The target was an RNA-binding S4 domain-containing protein from Sphingomonadales.

Target sequence: MSSGGSGESQRVDKFLWFSRLTKTRGEAQALAESRRLRIDGRVVSRPSALVRPGSVLAFTRFGKVRIVRVDILPTRRGSATDSQLLYSDLTQD

Starting antibody Fv, numbered sequentially along each chain: VH: EVQLVQSGAEVKKPGESLKISCKGSGYTFTNYWIGWVRQMPGKGLEWMGMINPGDSDTRYSPSFQGQVTISADKSITTAYLQWSSLKASDTAMYYCARSRTILFIGPNVPWGQGTLVTVSS VL: DIVMTQTPLSSPVTLGQPASISCRSSQSAKDYYSNGKYSWLQQRPGQPPRLLIYKNSLRASGVPDRFSGSGAGTDFTLKISRVEAEDVGVYYCMQAGDDPITFGGGTKVEIK

In silico complex, binder last:
Amino acid sequence: MSSGGSGESQRVDKFLWFSRLTKTRGEAQALAESRRLRIDGRVVSRPSALVRPGSVLAFTRFGKVRIVRVDILPTRRGSATDSQLLYSDLTQD
Amino acid sequence: EVQLVQSGAEVKKPGESLKISCKGSGYTFTNYWIGWVRQMPGKGLEWMGMINPGDSDTRYSPSFQGQVTISADKSITTAYLQWSSLKASDTAMYYCARSRTILFIGPNVPWGQGTLVTVSS
Amino acid sequence: DIVMTQTPLSSPVTLGQPASISCRSSQSAKDYYSNGKYSWLQQRPGQPPRLLIYKNSLRASGVPDRFSGSGAGTDFTLKISRVEAEDVGVYYCMQAGDDPITFGGGTKVEIK
């Protein structure tokens, strides 16, 4: 049971990209810079804003709202299947 | 409200075909996987397979590959489980479940009410 | 296929007392997220299964906090801190770490 992962926090742009919630890191950076990304209810403007396990991210992509809770901070961009373990999807369509 | 409503109970003879359904409502059907689970009388749960109706990506557990067909019709938000030739050993309760992920884990994984299929001579 | 072994097969419990159900997988999954792929389901009499716990320890929506999950590697435990009448049913562990998804054989919780 350990801290074998990346530590307590991670830049939101890295998290979005590693978790495949965006296709590229640049897309993640654009979401933050265009103020279409909330962390724990607050609009962020910097891609360097930090997330940690328990952080709730809300954002709009392709006209659809996604709400996810961060569960695990990754150290790399994993497979499509394994990336789904990194967060819990709280979105109710 | 999210609902998965399954078709009614079936009584069939060995060798007959059957297609049972799982109709989703209250959500965007093409954004979620639908999985199928068998529960034989008095037994535990068995994973059969799943489909992503958005792109028709369909996956089967090895013991069910070739034994059933899983499909979906996104125009009527319905997933299907189908046999071309039923056997008595297909007697079971069949459940569908919905998940955002192919792992069928998450805070909201609703299940259908079940369809009882009885196959006897 | 990963075999999930549950104990006990039956767990009669006095109302208000704790219950503990164990599950052991036949092998660890091979990737570094493997501990996050284990879940617990509840099936009340006459009802479909319901997800209780996912990613080893996270409660699904609407699941009371008397249910908790723990474990790592190959050994996993579901605990009910104070069993209520509505908790009667069969509990299954589930893994999604390797294809296919597999379930334990079930543990029946009943009031004695």

All structures and effects on binding were a model's predictions, not measured results.

## Candidate 1

The edits were heavy-chain T101N + light-chain Y32D. T101 had rested against target Q84, while Y32 had grazed target P74 and T75. The variant was predicted to bind more strongly than the starting design and became the parent for further edits. N101 kept the Q84 contact, D32 formed a salt bridge with target R76 and a backbone hydrogen bond to target D82, and light-chain Y33 reached target I72. These gains may have outweighed repulsion between D32 and D82.

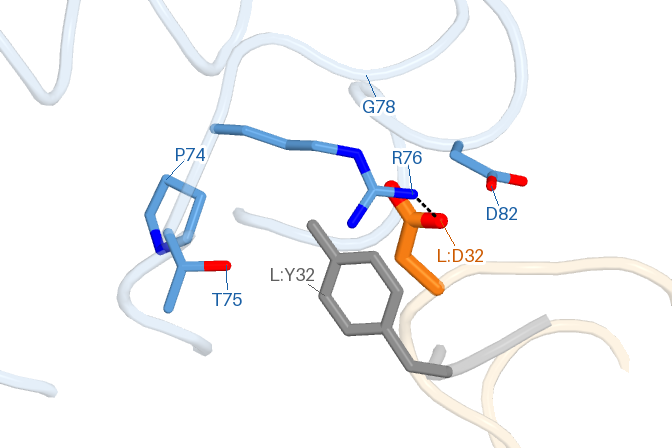
Light-chain Y32D, with the old side chain gray, the new one orange, and target residues including P74, T75, R76 and D82 blue. These views use one predicted model apiece and draw its polar contacts as dashes; the description keeps to bonds found in a majority of the models.

## Candidate 2

Heavy-chain Y27P + R100P replaced a tyrosine that brushed target D93 and an arginine that formed salt bridges with target D89 and D93. Predicted binding suffered greatly, and the parent stayed. No reliable pose emerged, but lost charge pairing and proline's backbone restrictions were both plausible causes.

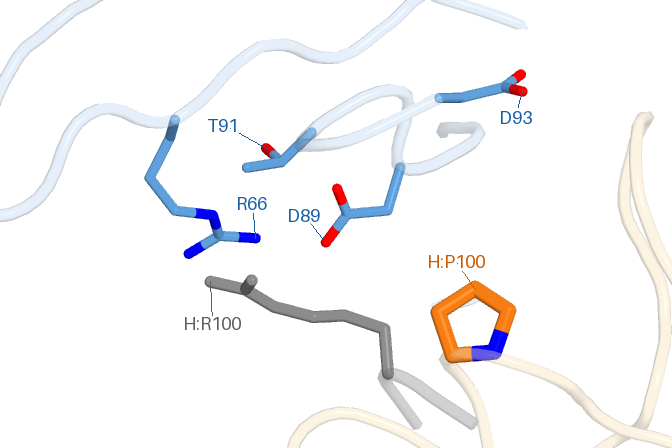
Heavy-chain R100P with target R66, D89, T91 and D93.

## Candidate 3

Before heavy-chain N31S + I102R, N31 had hydrogen-bonded to target D93, and I102 had lightly touched target T81 and Q84. The model suggested that the pair hindered recognition, and it was dropped. The binder's placement was uncertain; serine may have been too short, or arginine too long and charged.

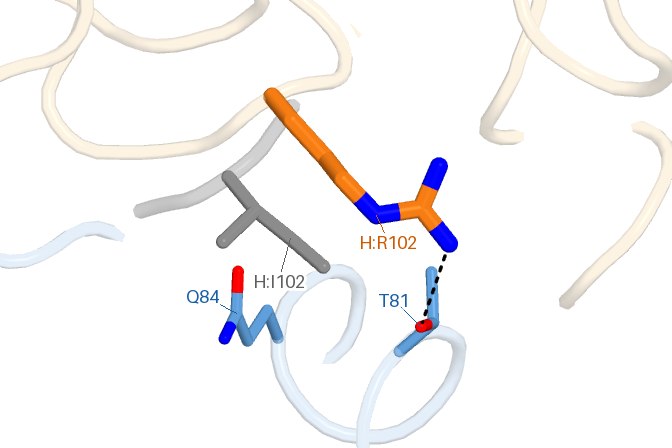
Heavy-chain I102R with target T81 and Q84.

## Candidate 4

Light-chain Y33N removed a CDR-L1 ring that lay against target I72, D82, L85 and L86. This form was expected to grip the target less tightly and was set aside. Its contacts could not be assigned, but a small amide probably covered this largely hydrophobic patch poorly.

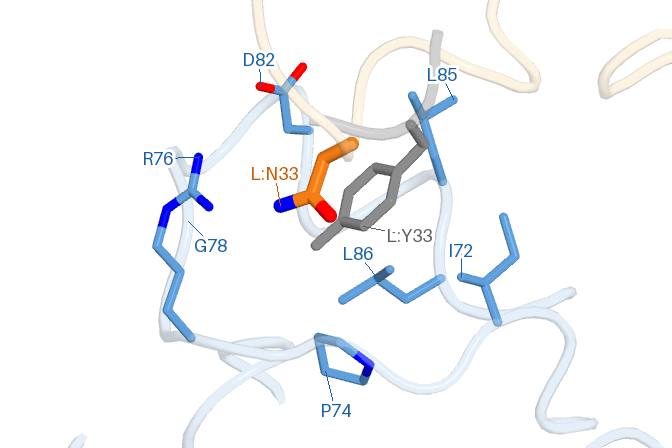
Light-chain Y33N with target residues including I72, D82, L85 and L86.

## Candidate 5

Light-chain G36S added a side chain where glycine had skimmed target L85. The computed verdict was improvement, and the edit was carried forward. S36 made only glancing contact with target I72 and L85, but heavy-chain I105 now met target L85 and light-chain L58 met target D71. The benefit may therefore have been indirect, through a change in how the loops sat.

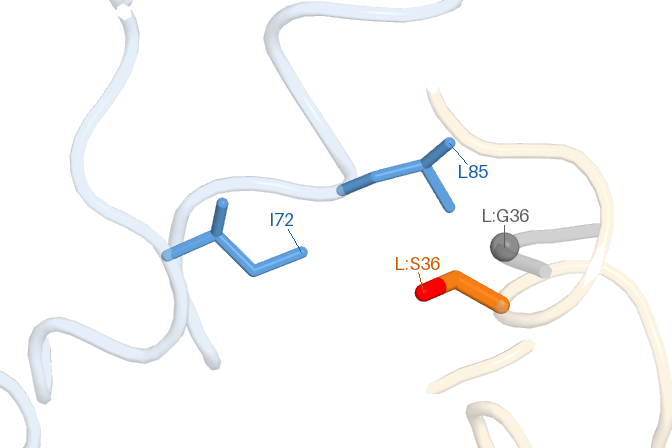
Light-chain G36S with target I72 and L85.

## Candidate 6

Heavy-chain N31K replaced the amide hydrogen-bonded to target D93. The variant showed reduced binding in the prediction and was not kept. K31 scarcely reached D93, heavy-chain T28 lost its hydrogen bond to that residue's backbone, and heavy-chain N101 left target Q84. A well-placed hydrogen bond apparently mattered more than an opposite charge nearby.

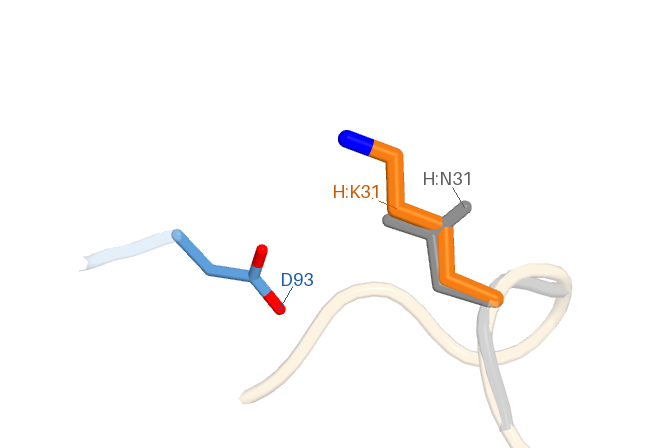
Heavy-chain N31K with target D93, the old binder laid onto the new pose.

## Candidate 7

Light-chain D32E + S34G lengthened the acid paired with target R76 and removed a serine without steady target contact. The variant was predicted to bind less strongly than the parent, which stood. E32 kept the salt bridge and added contacts with target S79 and D82. Light-chain Y33, however, traded target I72 and L85 for P74 and the R76 backbone. The longer acid or the more flexible glycine may have drawn the ring off its hydrophobic patch.

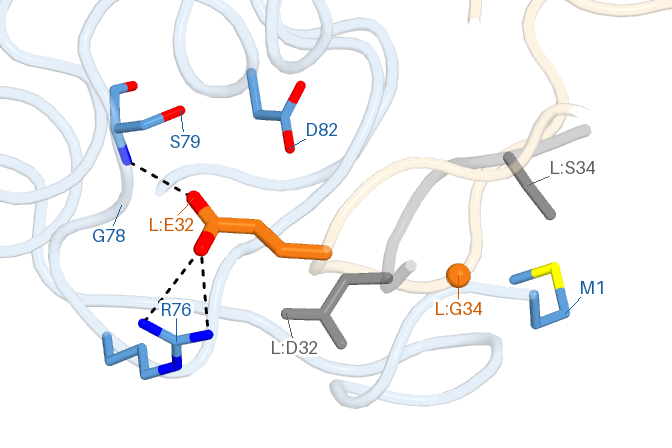
Light-chain D32E + S34G with target residues including R76, S79 and D82.

## Candidate 8

Heavy-chain P107A + light-chain Y33K altered a proline resting on target S88 and L90 and the ring covering target I72, D82, L85 and L86. Modelled binding suffered severely, and neither edit was retained. No dependable pose was found. Losing the ring was a likely cause, as in candidate 4, though the proline's share could not be separated.

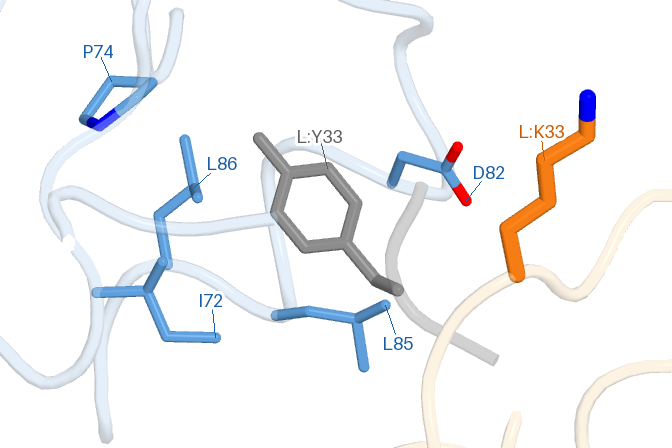
Light-chain Y33K, laid onto the parent's pose, with target I72, P74, D82, L85 and L86.

## Candidate 9

In light-chain D31G + A96P, the aspartate had sat near the like charge of target D82, while the alanine had no lasting target contact. The model suggested enhanced recognition, and this candidate became the parent. G31 only brushed D82, and P96 made no steady contact. Light-chain D32 moved close to D82 and regained its backbone hydrogen bond, while heavy-chain I105 eased off target L85. Relief of repulsion at position 31 was plausible, although neither edit was tested alone.

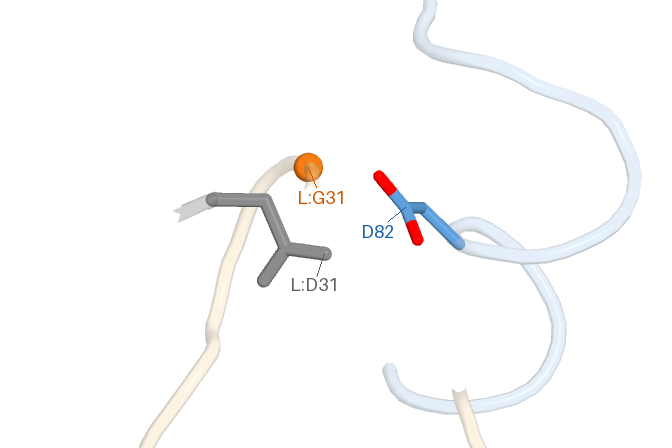
Light-chain D31G with target D82.

## Candidate 10

Heavy-chain R100H + light-chain G97Q changed an arginine lying against target D89, near target R66, and a glycine grazing target T81. This form was predicted to grip far less tightly and was discarded. With its pose unresolved, the cause remained open: histidine may have lacked arginine's reach and charge, or glutamine may have crowded the loop.

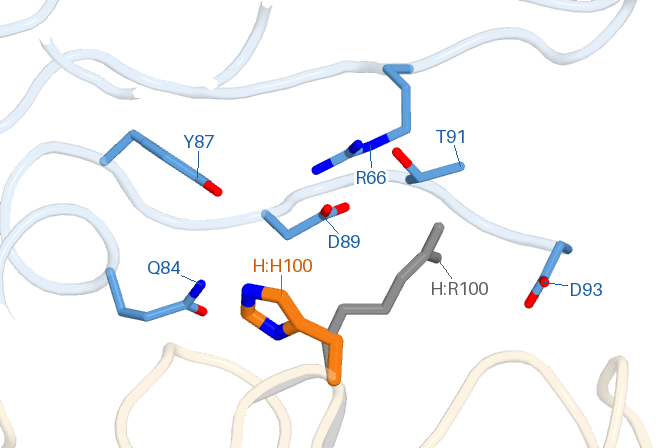
Heavy-chain R100H, laid onto the parent's pose, with target residues including R66, D89 and D93.

## Candidate 11

Light-chain D32Y restored tyrosine where aspartate had paired with target R76 and made a backbone hydrogen bond to target D82. The computed verdict was severe impairment, so D32 stayed. The complex could not be modelled with confidence, but this single edit suggested that a compact polar residue suited the site much better than a bulky ring.

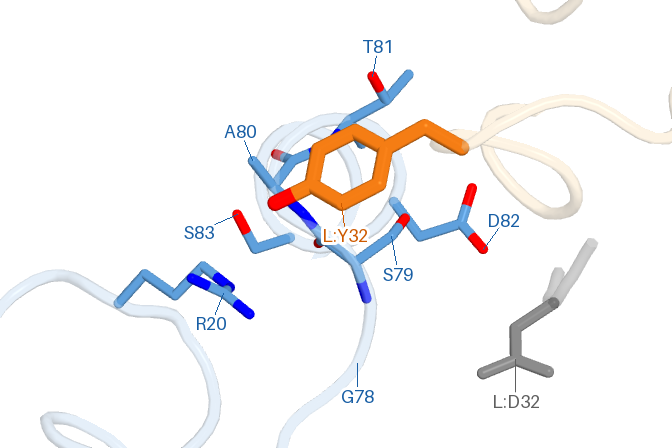
Light-chain D32Y, laid onto the parent's pose, with target residues including G78, S79 and D82.

## Candidate 12

Heavy-chain I105W + light-chain G31Y put aromatic rings at positions that had lightly touched target L85 and D82, respectively. The variant showed sharply reduced binding in the model and was rejected. It gave no trustworthy pose; either ring might have been too large for its surroundings.

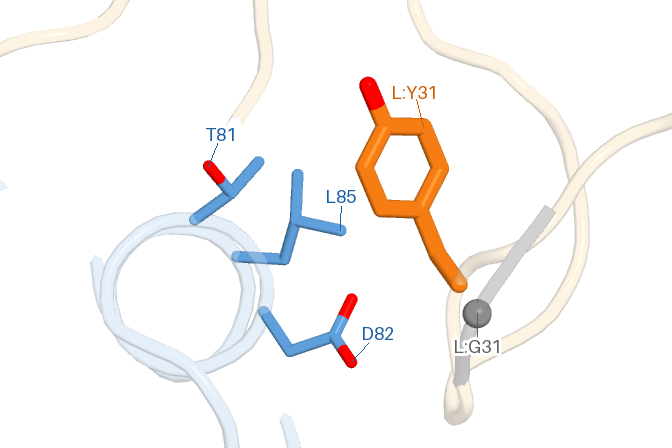
Light-chain G31Y with target T81, D82 and L85.

## Candidate 13

Light-chain G97Y replaced the CDR-L3 glycine that skimmed target T81. The variant was expected to bind less strongly than the parent, and glycine was kept. Y97 packed against target L85, but heavy-chain N101 lost its contact with target Q84. The added bulk seemed to make one contact at the expense of the neighbouring loop's fit.

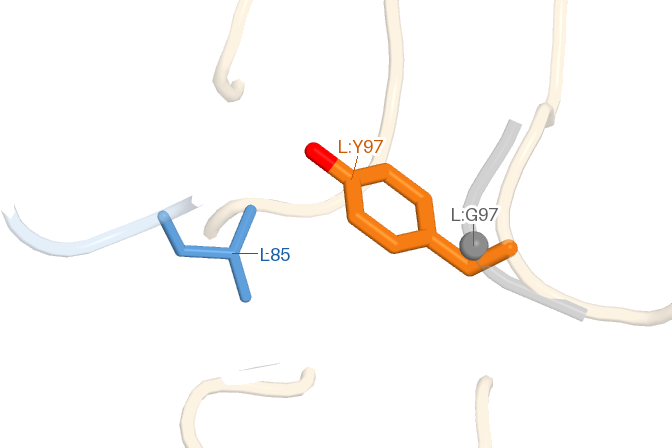
Light-chain G97Y with target L85.

## Candidate 14

Heavy-chain Y32F + P107A changed a tyrosine that both packed against and hydrogen-bonded to target D93, and the proline on target S88. Predicted binding suffered, leaving the parent in place. F32 kept the packing without the hydrogen bond, and A107 merely grazed target L90. The missing hydroxyl, the missing proline ring or both could have been responsible.

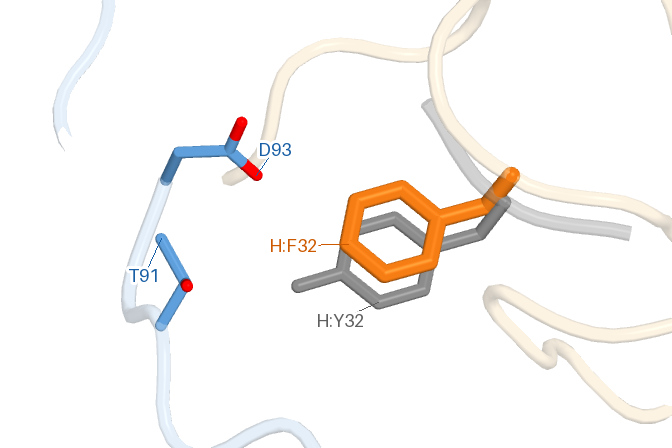
Heavy-chain Y32F with target T91 and D93.

## Candidate 15

Heavy-chain Y27H + light-chain P96A replaced a tyrosine at the edge of target D93 and reverted a proline that had no steady target contact. The model suggested that the pair enhanced recognition, making it the new parent. H27 still only brushed D93, and A96 made no lasting contact, though light-chain D32 now packed against target D82. These small changes did not clearly explain the gain.

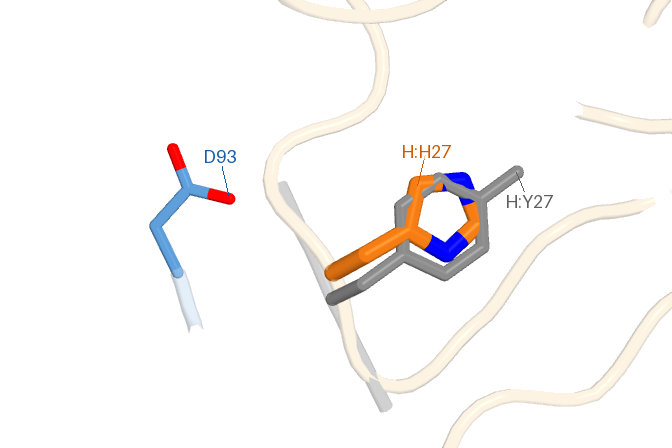
Heavy-chain Y27H with target D93.

## Candidate 16

Light-chain D32N + K37R edited two salt bridges. D32 had paired with target R76 while touching target D82, and K37 had paired with D82 while lying on target L85. This form was predicted to grip about as tightly, and the parent was retained. R37 reproduced lysine's contacts, whereas N32 lost the R76 bridge but exchanged repulsion from D82 for an additional hydrogen bond. Those effects may have roughly cancelled.

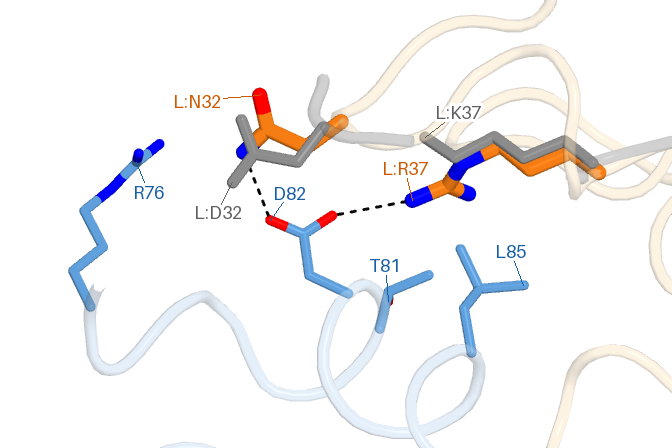
Light-chain D32N + K37R with target R76, T81, D82 and L85.

## What the predictions favored

Candidate 15 was the best overall, with a confidently modelled interface and predicted binding far better than the start. It carried heavy-chain Y27H + T101N and light-chain D31G + Y32D + G36S.

Final sequence: VH: EVQLVQSGAEVKKPGESLKISCKGSGHTFTNYWIGWVRQMPGKGLEWMGMINPGDSDTRYSPSFQGQVTISADKSITTAYLQWSSLKASDTAMYYCARSRNILFIGPNVPWGQGTLVTVSS VL: DIVMTQTPLSSPVTLGQPASISCRSSQSAKGDYSNSKYSWLQQRPGQPPRLLIYKNSLRASGVPDRFSGSGAGTDFTLKISRVEAEDVGVYYCMQAGDDPITFGGGTKVEIK

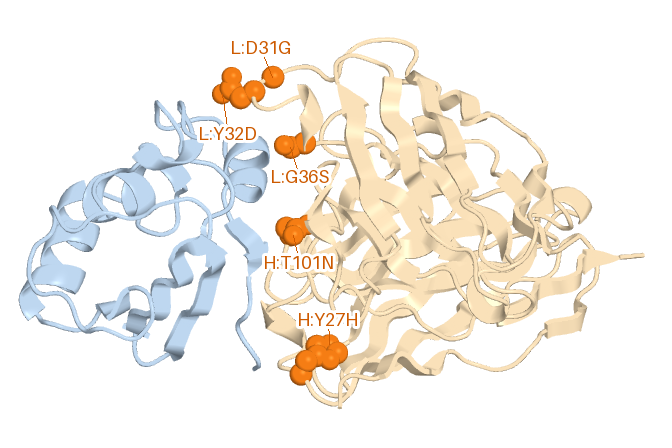
The final complex, with the target pale blue, the binder pale orange and side chains that differ from the start as orange spheres.

The predictions favored an aromatic residue at light-chain 33 to cover target I72, L85 and L86, and a compact polar one at light-chain 32 beside target R76 and D82. Aspartate served there, as did asparagine when accompanied by K37R. Positive side chains at light-chain 37 and 55 paired with target D82 and D71, respectively, and light-chain Y54 hydrogen-bonded to target R69 and S88, although positions 54 and 55 were never varied.

On the heavy chain, the favored arrangement offered target D93 hydrogen bonds from T28, N31 and Y32, with R100 bridging target D89 and D93. Heavy-chain N101 lay on target Q84, while nonpolar I102, L103 and P107 covered target T81, L85, S88 and L90.

Small residues were preferred at light-chain 31, 36 and 97. Single edits argued against tyrosine at light-chain 32 or 97, asparagine at light-chain 33 and lysine at heavy-chain 31. Paired edits suggested, less firmly, avoiding an acid or a large ring at light-chain 31 and leaving heavy-chain Y32, R100, I102 and P107 in place.